# Reading the interface between a minibinder and an AIG2-like protein

The surface this binder covers combines a proline-bearing loop, strands with exposed tyrosines and a helical patch where acidic residues flank a phenylalanine. It belongs to a gamma-glutamylcyclotransferase AIG2-like domain-containing protein from Sphingomonadales.

Target: MRLFAYGVLNRELAKGRAAELIAPLDEGRPATVRGTLYGLRGPDGGWYPILLPDAEGGTVHGMLHDASGVDWPAMDDFEDAHDGPDAEYARRELTVALGEGTATSGFAYCYVRDLPGDAEPIPGGHFGTWLRESGRSAIMGRD

Starting minibinder, 64 residues: SKLEELRKILGEEKFRKGIKKVEEFFLQDYSPEEKEEILERAVEEYLALGMTAEEILRRMMGRL

Both the structures and the effect of each change are computed, not measured. Each variant is built on, and compared with, the best design so far, called the parent.

## Helix 2 and the loop beyond it

In silico, glutamate in place of Lys17 gives affinity on par with the parent's. This helix 2 lysine has no lasting target contact, which may be why reversing its charge is tolerated. The variant's placement is uncertain.

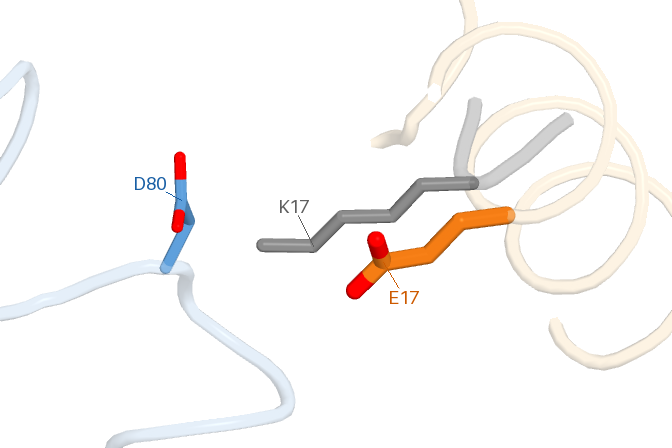
Glutamate in place of Lys17 near target Asp80, with the old side chain gray, the new orange and the target blue. Here and below, any dashes link polar atoms that lie close in one sampled model; some don't hold up in repeat predictions, and the text doesn't count them.

With tryptophan in place of Tyr30 and lysine in place of Arg63, predicted affinity holds steady. In the loop, the larger ring keeps target Arg142 and adds Gly141. In the binder's tail, lysine still packs against target Tyr48, Glu79 and Tyr89, but trades the Asp80 salt bridge and Glu79 backbone hydrogen bond for a hydrogen bond to Tyr6.

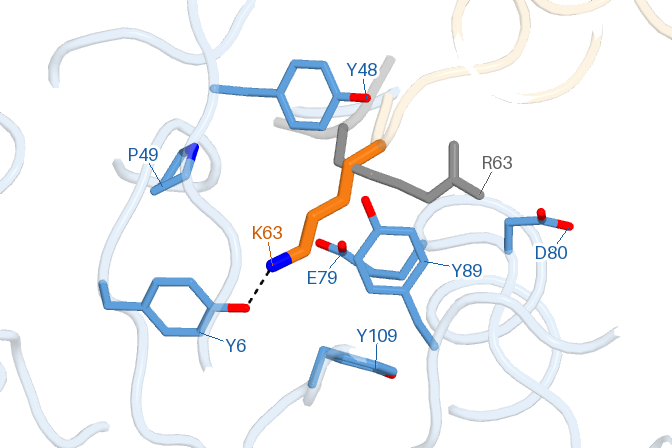
Lysine in place of Arg63 among target Tyr6, Tyr48, Glu79 and Tyr89.

The model suggests that glutamine in place of Tyr30 leaves affinity where it was. Contact with target Arg142 disappears, while binder Leu49 picks up target Asp118. The ring seems dispensable.

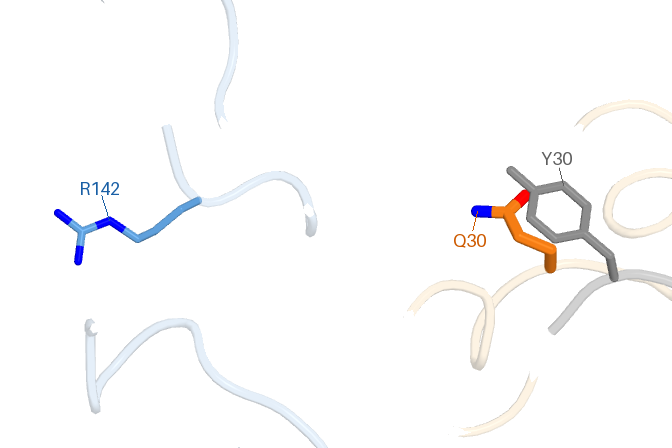
Glutamine in place of Tyr30 near target Arg142.

## The arginines of helix 4 and the tail

The variant with lysines in place of Arg58 and Arg63 is predicted to engage the target as strongly as the parent. On helix 4, Lys58 keeps target Glu88, sheds a like-charge approach to Arg113 and hydrogen-bonds to the Asp86 backbone. Binder Lys63 retains only target Tyr48 and Tyr89, so gains and losses may cancel.

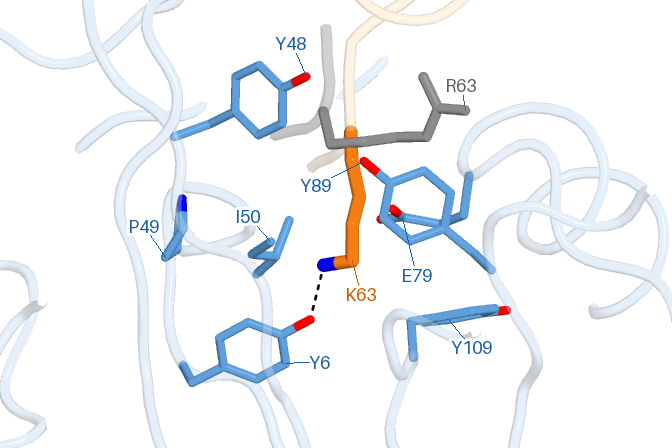
Lysine in place of Arg63 with target Tyr48, Glu79 and Tyr89.

Should the binder carry valine in place of Arg59 and lysine in place of Arg63, its affinity is expected to fall. Arg59, on helix 4, lies against target Leu40, Arg41 and Tyr48, hydrogen-bonds to the Arg41 backbone and pairs with Asp118. Valine lacks that reach and charge, but this uncertainly modelled variant cannot separate the two changes.

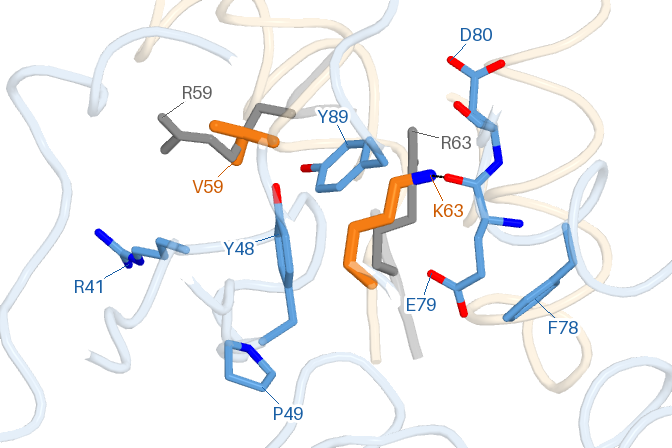
Valine in place of Arg59 and lysine in place of Arg63 near target Arg41, Tyr48 and Glu79.

In silico, lysine in place of Arg63 alone matches the parent's affinity, though its contacts are unresolved. That points to Val59 as the likely cause of the preceding loss.

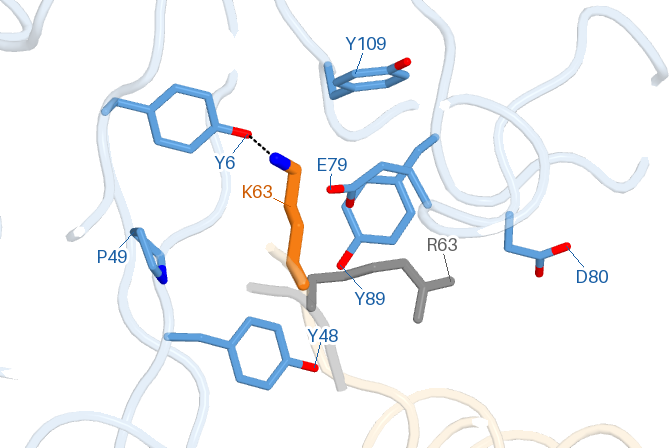
Lysine in place of Arg63 beside target Tyr48, Glu79 and Asp80.

## Around target Asp77, Glu79 and Pro43

With glutamate in place of Lys17 and arginine in place of Lys21, computed affinity is unchanged. On helix 2, Arg21 keeps the hydrogen bond to the target's Asp77 backbone and adds a salt bridge to its side chain, while binder Glu17 has no stable partner. Salt bridges often barely repay the cost of shedding water.

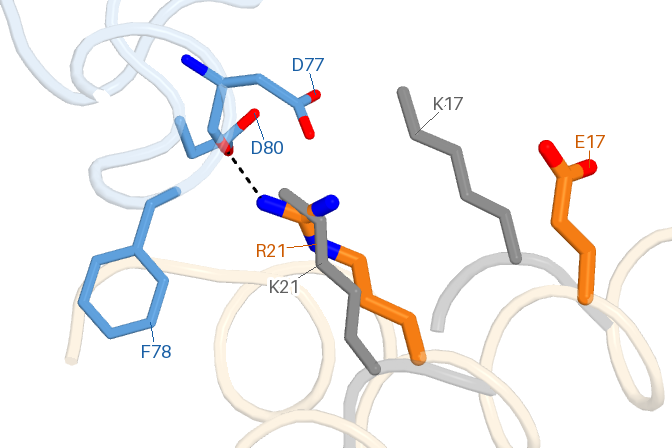
Arginine in place of Lys21 and glutamate in place of Lys17 near target Asp77, Phe78 and Asp80.

The model suggests that valine in place of Ala42 lowers affinity. This helix 3 alanine rests against target Pro43. A branched side chain may crowd that contact or destabilize the helix, but no reliable structure settles which.

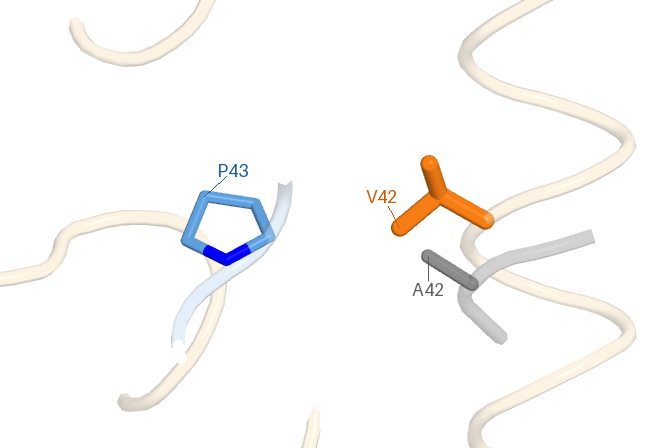
Valine in place of Ala42 beside target Pro43.

The variant with proline in place of Arg63 is predicted to bind as strongly as the parent. Proline cannot reproduce arginine's side-chain bonds to target Glu79 and Asp80, so these may contribute little here, although the variant's geometry is doubtful.

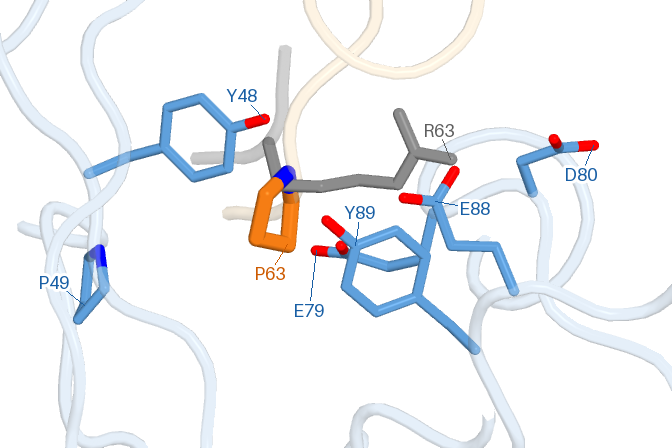
Proline in place of Arg63 near target Tyr48, Glu79 and Asp80.

Should the binder carry phenylalanine in place of Val22, its affinity is expected to hold steady. The helix 2 valine only grazes target Pro43, whereas the ring packs against it, as does binder Met60. The extra contact brings no evident benefit.

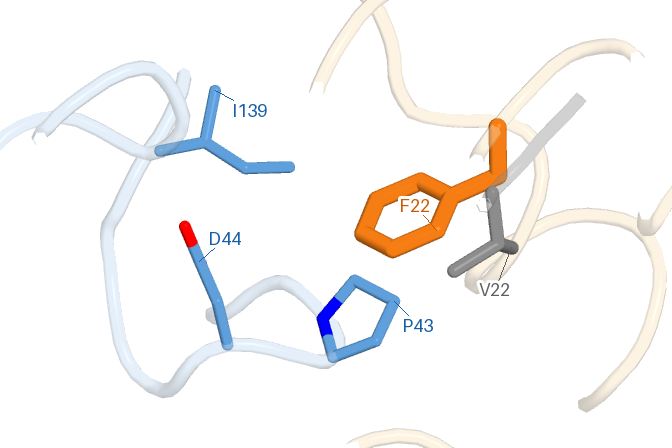
Phenylalanine in place of Val22 with target Pro43, Asp44 and Ile139.

In silico, valine in place of Phe26 improves affinity, and this variant becomes the parent. The smaller helix 2 residue keeps target Ile139 and Met140 and adds Pro43. Binder Asp29 gains a salt bridge to target Lys15, binder Ile38 reaches target Pro43, and binder Arg59 forms a backbone hydrogen bond with target Tyr48. Removing bulk plausibly lets the surfaces settle closer.

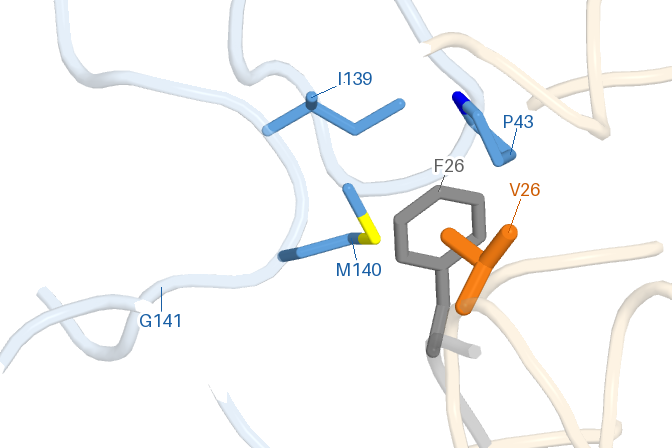
Valine in place of Phe26 with target Pro43, Ile139 and Met140.

## The periphery of helices 2 and 3

With glutamate in place of Lys17 and arginine in place of Glu36, predicted affinity rises, and both changes carry forward. Neither position holds a steady target contact before or after, so contacts do not explain the gain. Glu17 is neutral on the earlier parent, but Arg36, on helix 3, is untested alone, so neither earns sole credit.

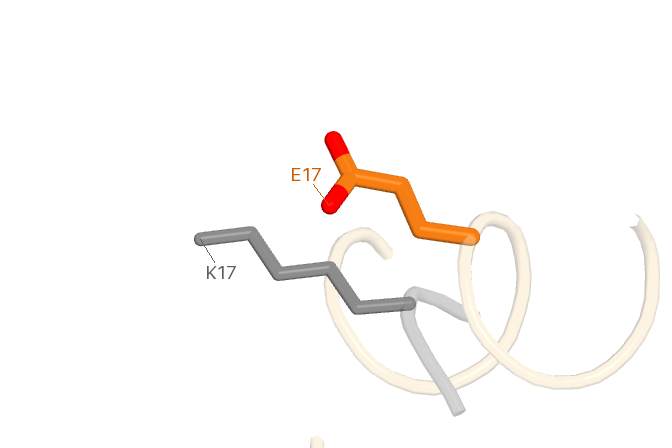
Glutamate in place of Lys17, with no target residue close enough to draw.

## Around target Tyr48 and Phe78

The model suggests that alanine in place of Gly62 leaves affinity lower than before. This tail glycine just brushes target Tyr48 and Ile139. Alanine packs against Ile139, but binder Arg59 loses its packing on target Tyr48, binder Met61 leaves target Phe78, and binder Arg63 loses a hydrogen bond to target Tyr6. Glycine may permit a turn that positions its neighbours.

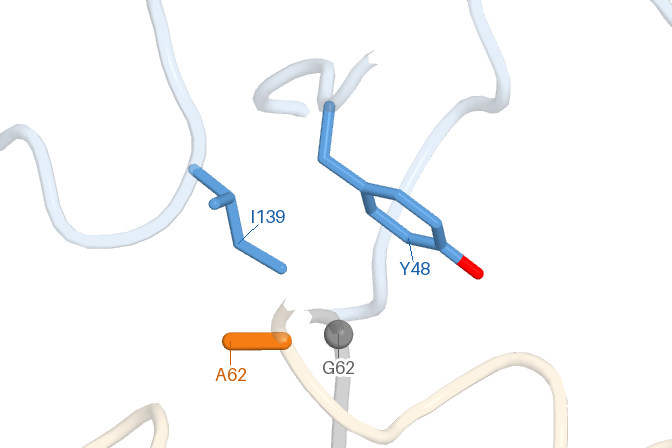
Alanine in place of Gly62 near target Tyr48 and Ile139.

The variant with tryptophan in place of Phe25 and valine in place of Arg59 is predicted to engage the target far less strongly. In the parent, Phe25 on helix 2 touches target Arg17 and Phe78, while binder Arg59 meets target Leu40, Tyr48 and Asp118. Neither replacement can be placed reliably.

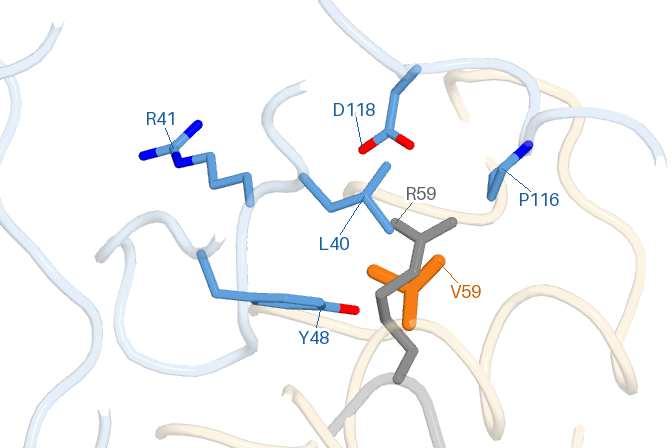
Valine in place of Arg59 near target Leu40, Tyr48 and Asp118.

Should the binder carry only valine in place of Arg59, its affinity is expected to fall sharply. This change therefore suffices for a large loss, leaving tryptophan's effect unknown. The structure is uncertain, but losing both the packing along target Leu40 and Tyr48 and the Asp118 salt bridge is a likely cause.

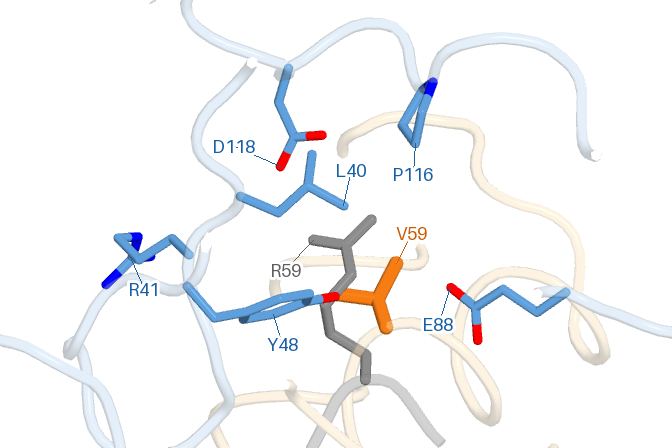
Valine in place of Arg59 with target Leu40, Arg41, Tyr48 and Asp118.

In silico, glutamine in place of Met61 improves affinity greatly, giving a new parent. The helix 4 methionine lies against target Phe78, whereas glutamine has no persistent target contact. Binder Lys21 now packs against Phe78 and hydrogen-bonds to its backbone, and binder Arg58 escapes the like charge of target Arg113. Binder Val26 gains target Asp44, while binder Tyr30 and Ile38 lose contacts with that loop. The benefit may come from this rearrangement.

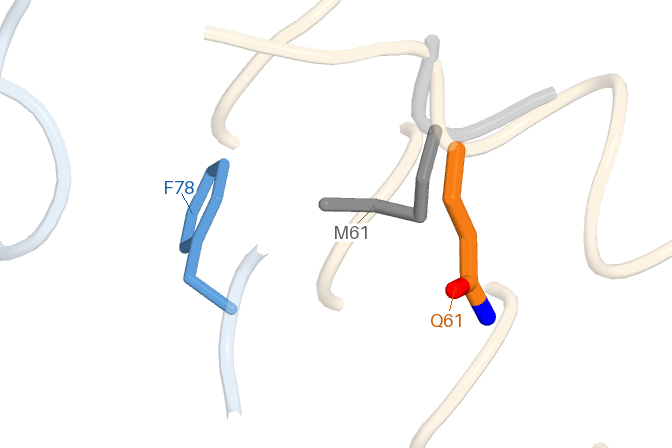
Glutamine in place of Met61 near target Phe78.

## The C-terminus and the target's helices

With arginine in place of Lys21 and isoleucine in place of Leu64, modelled affinity falls. Arg21 preserves lysine's contacts with target Phe78. The terminal leucine nestles among target Ala18, Leu21, Ile22, Met75, Phe78 and Glu79. Isoleucine keeps the backbone hydrogen bond to Glu79 but packs only against Leu21, Ile22 and Phe78. A poorer fit is plausible, though the changes are not separated on this parent.

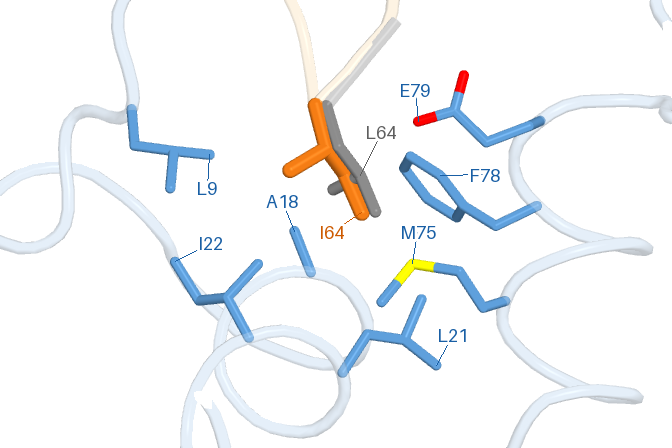
Isoleucine in place of Leu64 among target Ala18, Leu21, Ile22, Met75 and Phe78.

The model suggests that phenylalanine in place of Leu64 leaves affinity far lower. The ring abandons leucine's partners for target Val8 and Leu9, and binder Lys21 loses its hold on target Phe78. The pocket appears to select for shape as well as hydrophobicity.

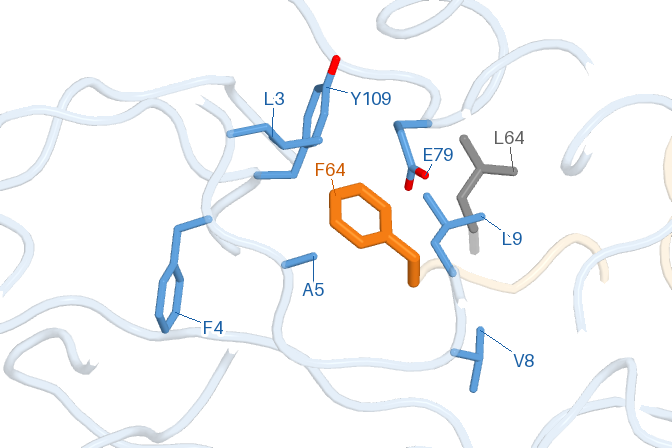
Phenylalanine in place of Leu64 near target Val8, Leu9 and Glu79.

## The whole interface

The best design carries glutamate in place of Lys17, valine in place of Phe26, arginine in place of Glu36 and glutamine in place of Met61. It is predicted to bind far better than the start, with a confidently modelled interface.

Final sequence: SKLEELRKILGEEKFREGIKKVEEFVLQDYSPEEKREILERAVEEYLALGMTAEEILRRMQGRL

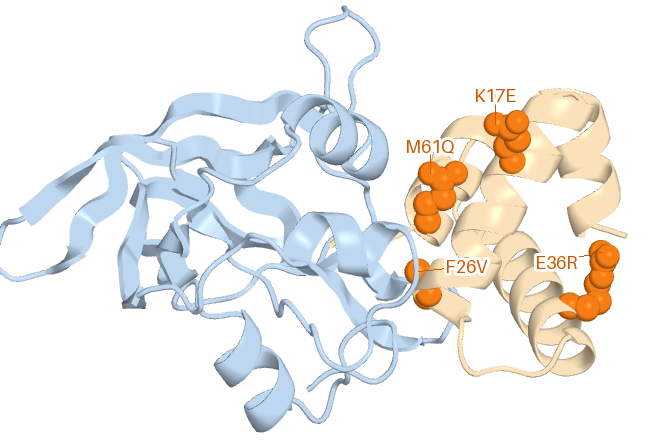
The final complex, with the target pale blue, the binder pale orange and the changed side chains as orange spheres.

The predictions favor two anchors on the binder: a long, positive arginine at 59, spanning target Leu40, Tyr48 and Asp118, and a leucine at 64, fitted between the target's helices. They favor compact side chains facing target Pro43, namely valine at 26 and alanine at 42. Near the tail they prefer glycine at 62 and polar glutamine at 61, which may leave target Phe78 available to binder Lys21. Binder Glu17 and Arg36 are favored together, for reasons the contacts leave open.

Binder positions 22, 30, 58 and 63 tolerate the changes tried on the starting design, so a well-connected residue is not necessarily essential. The predictions argue against valine at 42 or 59, alanine at 62, and phenylalanine, or possibly isoleucine, at 64.